# Interface mutations in a nanobody against a DUF6673 domain-containing protein

The nanobody covers a largely helical surface of a DUF6673 domain-containing protein from Eubacteriales. Aromatic and aliphatic side chains share this surface with several acidic residues and a few lysines. All structures and binding outcomes described here come from computation, and none has been measured.

Target sequence: MSLWKWNNVELEVDMEDAEFLERYEAAFKKMGETEKTLQKTGSQSEIVKEFCKMFYDLFDDLFGDGTGDQLFTGKMNSRICEECYDSFLAECQKGILAAAERRNNRMNKFRPNRQQRRKTGK

Starting nanobody: EVQLVESGGGLVQPGRSLTLSCAASGFYFTIYGMGWYRQAPGKQRELVAAINRVLAIYADSVKGRFTISRDNAKNSIYLQMNSLRPEDTALYYCARKLNFFSIENAVWGQGTQVTVSS

Co-folded model of the target and the binder:
């Protein structure tokens, strides 16, 4: 578990927790479906609003209603949404790498001769 | 229409290099992760490398030899493959992924053949 911070909001990210992973998978699947329907031509303000709403919905699905309003301070700004998304992905990636490293360390404890071979094989 | 167009495959000798390219269109490129997968005859499709906006990961078999990169301005990813070996022979696919861990709901290109033999 890690605490993800953005815009003075702190939220728990746990890439080893089954309930979090279920929300993560469902939220991202829904985001992909929404992306297929986004308006790509016409009013620029409506294009930006639909794009931003996709991120509001993502974070509300992940962390509960009102989360997007807190993260984005009620603004429909595509740059802010993308910057927040990048920050969230970076936090998730750290959790993924940490979980993989913990699994690898457990495997190495059950294979002590492998560690000795690697040290002498350098 | 979502399209992924791979290029850069070919026949090369062991120890040589290739660069694969994948041009993407029809979607908001920057919200998705992208990856290279490969499939040899009679084998399952396997991850080679994947990249999102913030991080790249690699299969153990290619670490230190292959490099994935991303150019958001060109909606493209690349795979620099150095020190090629016969076991790298496969059909290489570009994939669009939203879930970095899974190929569920991935969109695939048609693939580009890489053959490494003397």

Numbering is sequential along each chain and follows no antibody scheme. In the starting model, the binder's CDR1 loop lies against target E35 and nearby hydrophobic residues, CDR2 follows the target helix from Y85 to Q93, and CDR3 reaches target M15, F28, Q93 and I96. Each variant is made from the best design so far, the incumbent, and compared with it.

1. G26M adds a side chain at a CDR1 glycine that has no steady contact with the target. The variant is a poorer predicted binder, and the starting design is kept. No reliable pose emerges, so contacts cannot explain the result, though the loop may need the backbone freedom of glycine.

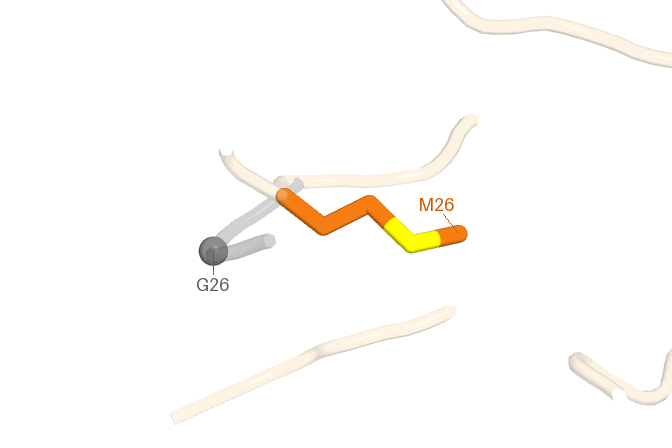
G26M is overlaid on the earlier design's pose, with the old residue in gray and the new in orange; target residues, blue in the close-ups, are too distant to appear here. Here and below, any dashes link polar atoms that lie close in one sampled model; the text follows the consensus of the predictions, so the two can differ.

2. R53N shortens a CDR2 residue that lies against target Y85 and D86 and forms a salt bridge with the latter. The mutation is predicted to improve binding and is carried forward. Asparagine gives up the salt bridge and the Y85 contact but touches D86 and hydrogen-bonds to it. A compact donor may fit beside this carboxylate more easily than a long, flexible arginine.

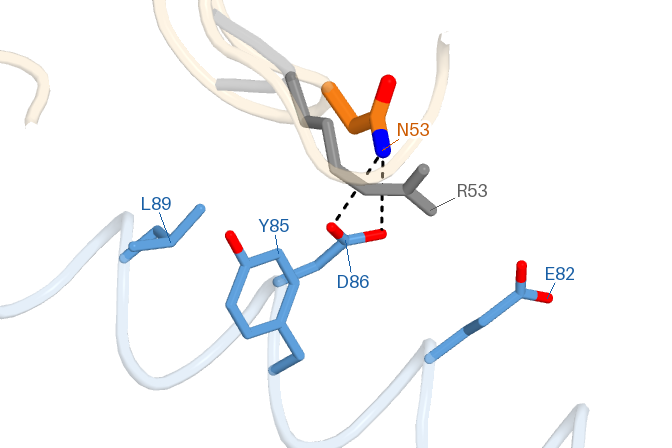
R53N is shown with target E82, Y85, D86 and L89.

3. N53V puts a branched hydrophobic residue in place of the asparagine bonded to target D86. The result is a predicted loss, and N53 stays. The variant's pose is uncertain, but the valine side chain cannot donate a hydrogen bond and probably leaves the carboxylate without a partner.

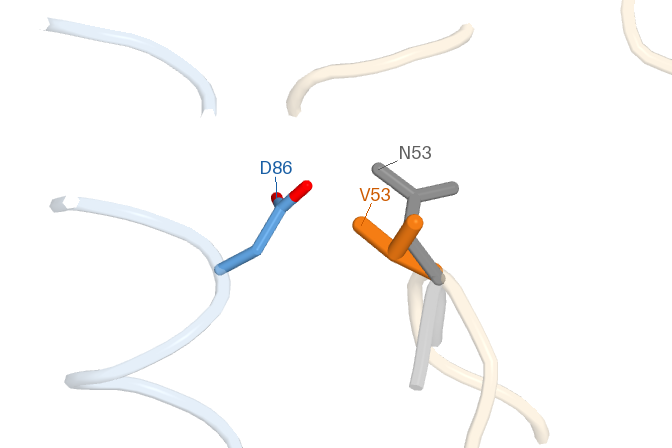
N53V is shown beside target D86.

4. I31F enlarges a CDR1 residue that nestles among target M31, E35, M54 and Y85, with its backbone hydrogen-bonded to Y85. It is predicted to be severely damaging and is dropped. The variant cannot be placed on the target with confidence; a rigid aromatic ring may be too large for the space isoleucine occupies.

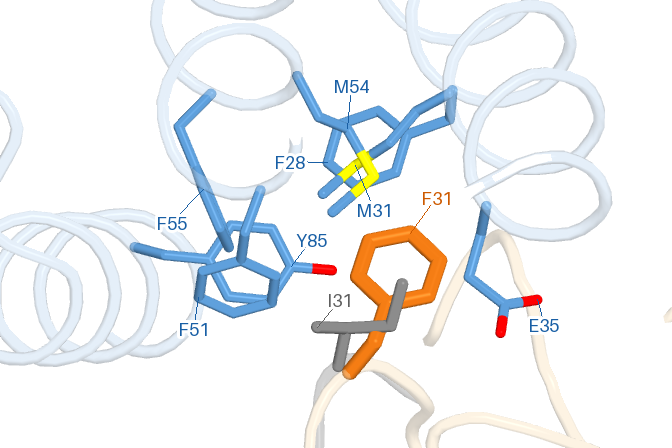
I31F is overlaid on the earlier design's pose among target F28, M31, E35, F51, M54, F55 and Y85.

5. Y28L replaces a CDR1 tyrosine that touches target E35 and F51 and bonds to E35 through its backbone. The change is predicted to be tolerated, with no clear gain, so the incumbent stands. Leucine preserves all these interactions, suggesting that a sizeable hydrophobic side chain suffices here.

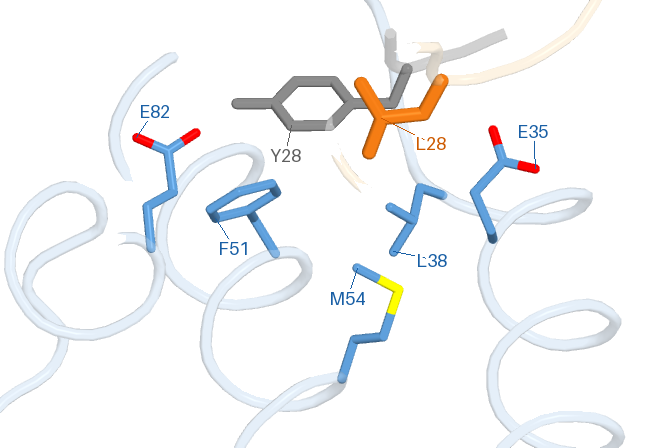
Y28L appears with target E35, L38, F51, M54 and E82.

6. I31M substitutes an unbranched chain for the binder isoleucine seated against target M31, E35, M54 and Y85. This variant is a far poorer predicted binder, and isoleucine is retained. Modelling yields no dependable pose. Since methionine and phenylalanine both fare badly, the site appears to require a particular shape as well as hydrophobicity.

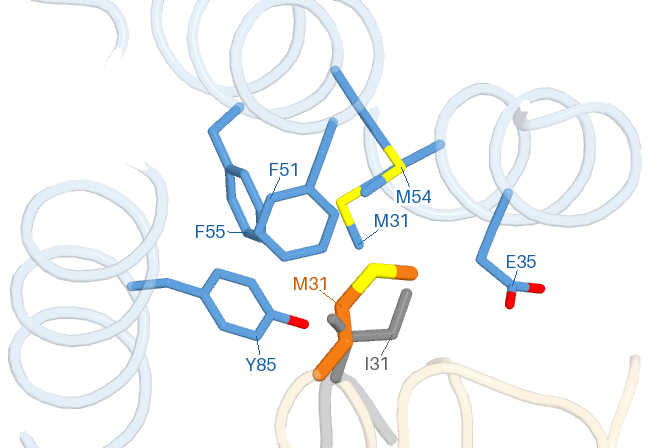
I31M is shown among target M31, E35, F51, M54, F55 and Y85.

7. L55G removes a CDR2 side chain that rests on target Q93. The predicted gain is large, and the variant becomes the incumbent. Glycine only grazes Q93, while in CDR1 binder I31 exchanges its contact with target M31 for one with target F55. Less bulk or greater backbone freedom in CDR2 may let the nanobody seat more favorably.

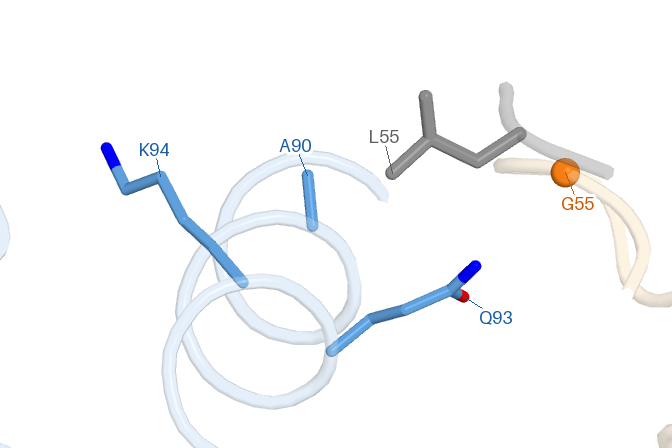
L55G is shown with target A90, Q93 and K94.

8. Y32L replaces a CDR1 tyrosine that lies against target E35 and hydrogen-bonds to it. The mutation is predicted to impair binding greatly and is not kept. No trustworthy pose is available, but leucine lacks both the ring and the hydroxyl, and either loss could matter beside this glutamate.

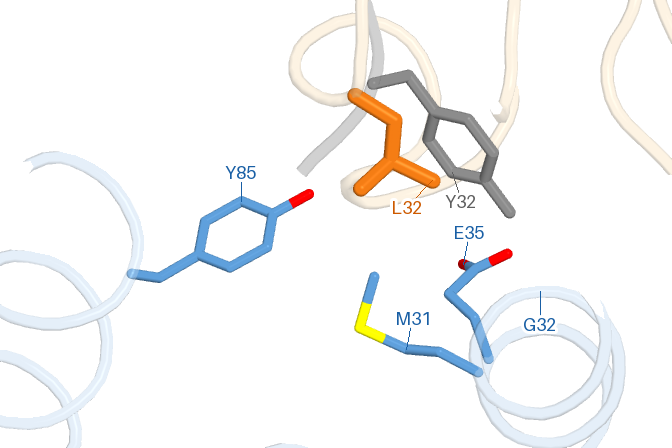
Y32L is overlaid on the earlier design's pose near target M31, G32, E35 and Y85.

9. I103D/N105D introduces two acidic residues into CDR3, where I103 has no steady target contact and N105 only brushes target K29. The variant is superior by the score, and both mutations are carried forward. Contacts at these positions are essentially unchanged, although binder I31 regains target M31. The contacts thus explain little; longer-range attraction to K29 is possible, and neither mutation can be credited alone.

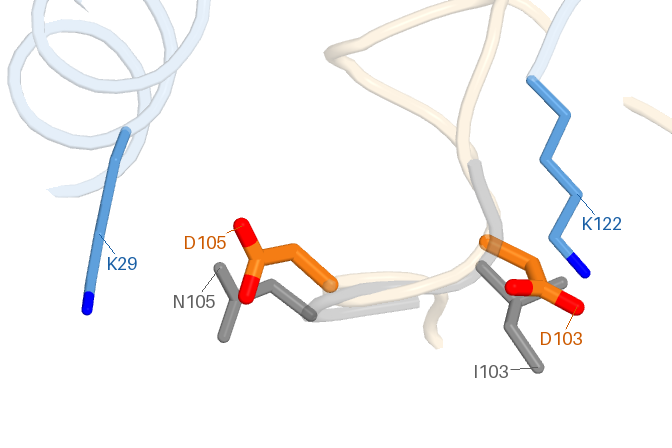
I103D/N105D is shown with target K29 and K122.

10. Y32K places a positive charge where the binder's tyrosine touches and hydrogen-bonds to target E35. A large predicted loss follows, leaving the incumbent unchanged. The complex is not modelled with confidence. Lysine could in principle pair with glutamate, but opposite charge apparently cannot replace a flat ring bearing a well-positioned hydroxyl.

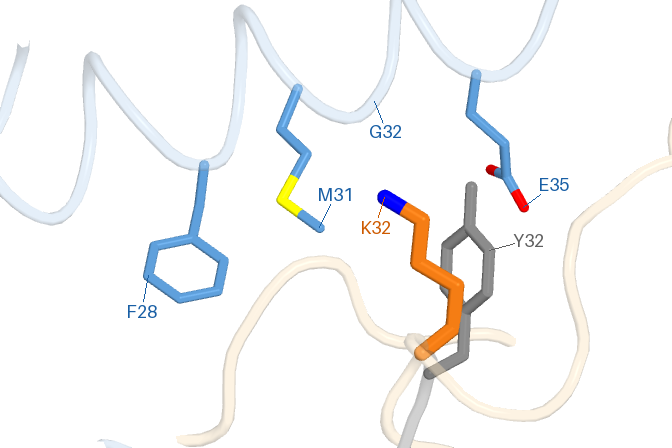
Y32K appears with target F28, M31, G32 and E35.

11. Y28N/D103Y alters CDR1 and CDR3 together. In the incumbent, binder Y28 touches target E35, L38, K40 and F51 and makes a backbone hydrogen bond to E35, while D103 has no steady partner. The variant is far inferior by the score and is discarded. N28 keeps only the backbone bond, and binder I31 loses target M31 and Y85. New contacts form from binder Y103 to target E25, binder V54 to target D86, and binder N99 to target Y24 and F28. Lost CDR1 packing plausibly outweighs these additions, although removal of the CDR3 charge may contribute.

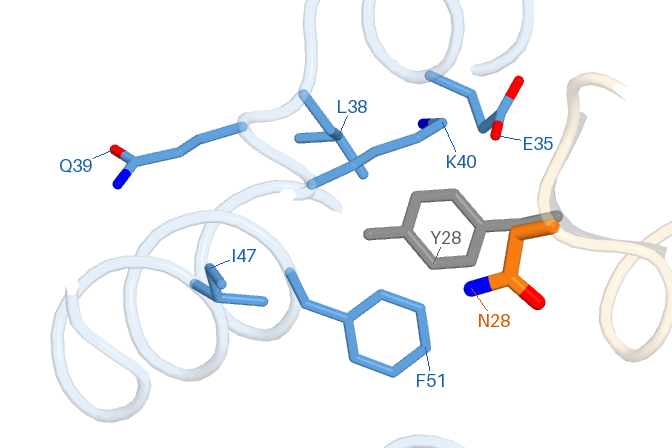
Y28N is shown with target E35, L38, Q39, K40, I47 and F51.

12. N53S/G55F changes the CDR2 asparagine bonded to target D86 and the glycine that skims target Q93. The pair is predicted to impair binding, and neither mutation is retained. Serine keeps a hydrogen bond to D86 without the packing, the new phenylalanine rests on Q93, and binder V54 picks up D86. Binder T30 loses a hydrogen bond to target E82, and binder F101 loses Q93. A penalty for bulk at position 55 would agree with variant 7, but the serine may share responsibility.

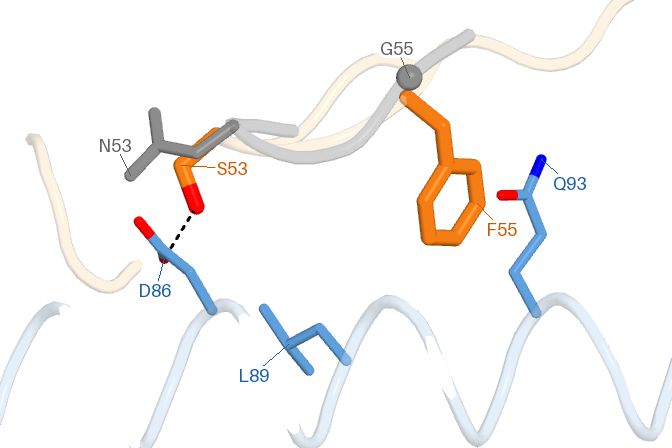
N53S/G55F is shown with target D86, L89 and Q93.

13. Y32F/N52P replaces two hydrogen-bonding binder residues, Y32 at target E35 and N52 at target Q93. The variant is a poorer predicted binder and is set aside. Both new residues touch the same partners without bonding to them. Target L89 trades binder V54 for N53, binder F100 gains target I96, and binder F101 moves from target Q93 to L21. The missing hydrogen bonds are a likely cause, though their separate costs are unknown.

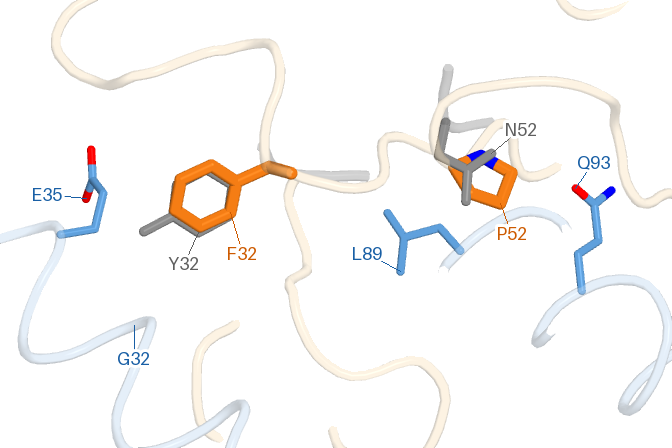
Y32F/N52P appears with target G32, E35, L89 and Q93.

14. V54M/L98M puts methionine at a CDR2 position touching target L89 and A90 and a CDR3 position touching target F28 and M31. The combination is predicted to be damaging, so the incumbent holds. Binder M54 keeps A90 but exchanges L89 for target D86, and binder M98 keeps only F28. The flexible chains may fit these hydrophobic patches less closely, at either position or both.

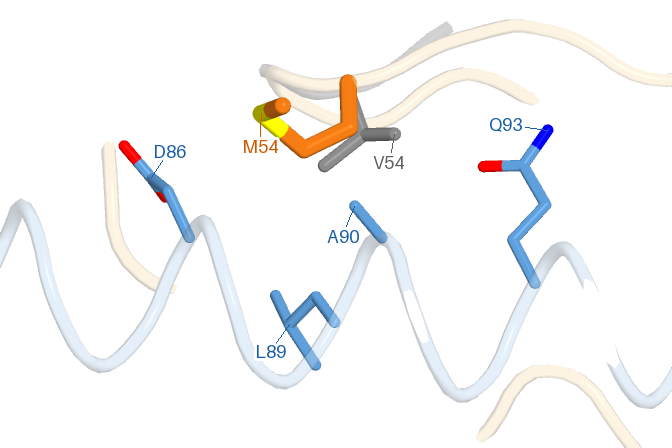
V54M is shown with target D86, L89, A90 and Q93.

15. L98F places an aromatic ring at the CDR3 position that contacts target F28 and M31. By the score it is inferior, and it is not adopted. Phenylalanine keeps F28 but exchanges M31 for target G32, while binder F101 loses target Q93. The ring may disturb local packing without adding a compensating interaction.

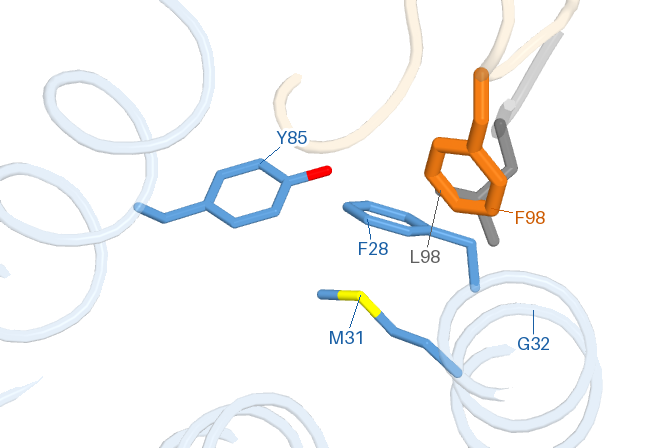
L98F is shown with target F28, M31, G32 and Y85.

16. G33A/L98Y adds a methyl group to a CDR1 glycine with no steady target contact and replaces the leucine lying on target F28 and M31. The pair is predicted to be advantageous and becomes the incumbent. The pose shifts, with Y98 lying against target K29 and G32 and hydrogen-bonding to target E33. Binder Y32 gains packing on target G32 and a hydrogen bond to its backbone, and binder N52 reaches target L89. The bond from binder T30 to target E82 is lost, as is the contact from binder F101 to target Q93. The tyrosine hydroxyl may supply what phenylalanine lacks, but A33, although it has no steady contact, could also help by shaping the loop.

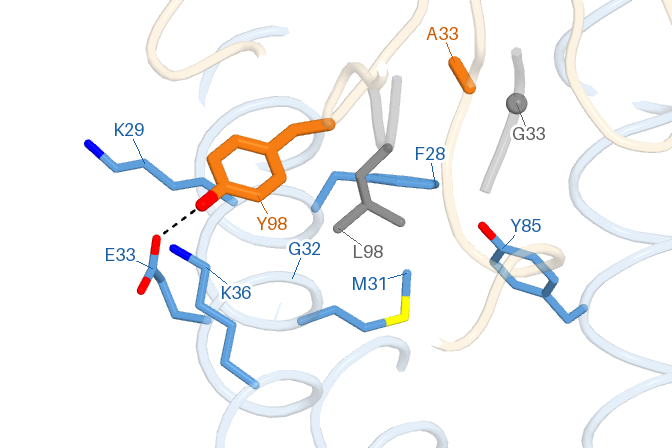
G33A/L98Y is shown with target F28, K29, M31, G32, E33, K36 and Y85.

The best design overall is variant 16, which carries G33A/R53N/L55G/L98Y/I103D/N105D. It is a far better predicted binder than the start, and its interface is modelled with confidence.

Final nanobody: EVQLVESGGGLVQPGRSLTLSCAASGFYFTIYAMGWYRQAPGKQRELVAAINNVGAIYADSVKGRFTISRDNAKNSIYLQMNSLRPEDTALYYCARKYNFFSDEDAVWGQGTQVTVSS

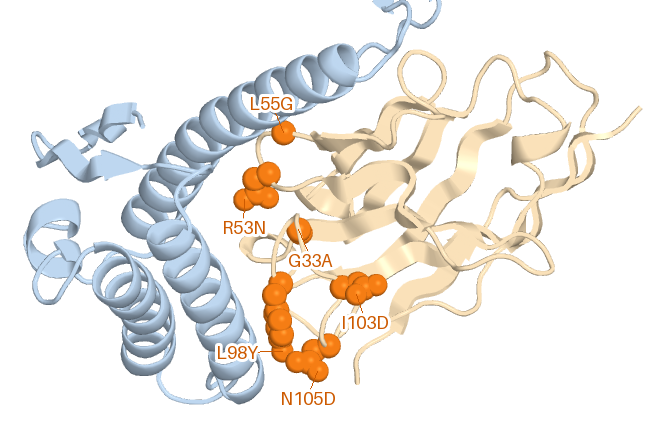
The final complex is shown with the target in pale blue, the binder in pale orange and the side chains that differ from the start as orange spheres.

Against this target, the predictions favor a closely fitted CDR1. Binder position 31 prefers isoleucine, which sits among target M31, E35, M54 and F55 and bonds through its backbone to Y85. Position 32 prefers tyrosine, which both packs and hydrogen-bonds at target G32 and E35. Position 28 accepts tyrosine or leucine against target F51.

In CDR2, the favored arrangement is asparagine at 53 for target D86, valine at 54 for target L89 and A90, and glycine at 55. In CDR3, tyrosine at 98, tested only together with alanine at binder position 33, reaches target E33. Binder F100 and F101, never varied, between them cover target M15, Y24 and I96, while binder E104 and D105 form salt bridges with target K29 in the final model.

The predictions most clearly disfavor phenylalanine or methionine at binder position 31 and leucine or lysine at 32. They also count against methionine at 26, valine at 53, leucine at 55 and phenylalanine at 98. With less certainty, because the mutations come in pairs, they argue against a small polar residue at 28 and against giving up the hydrogen-bonding groups at 32 and 52.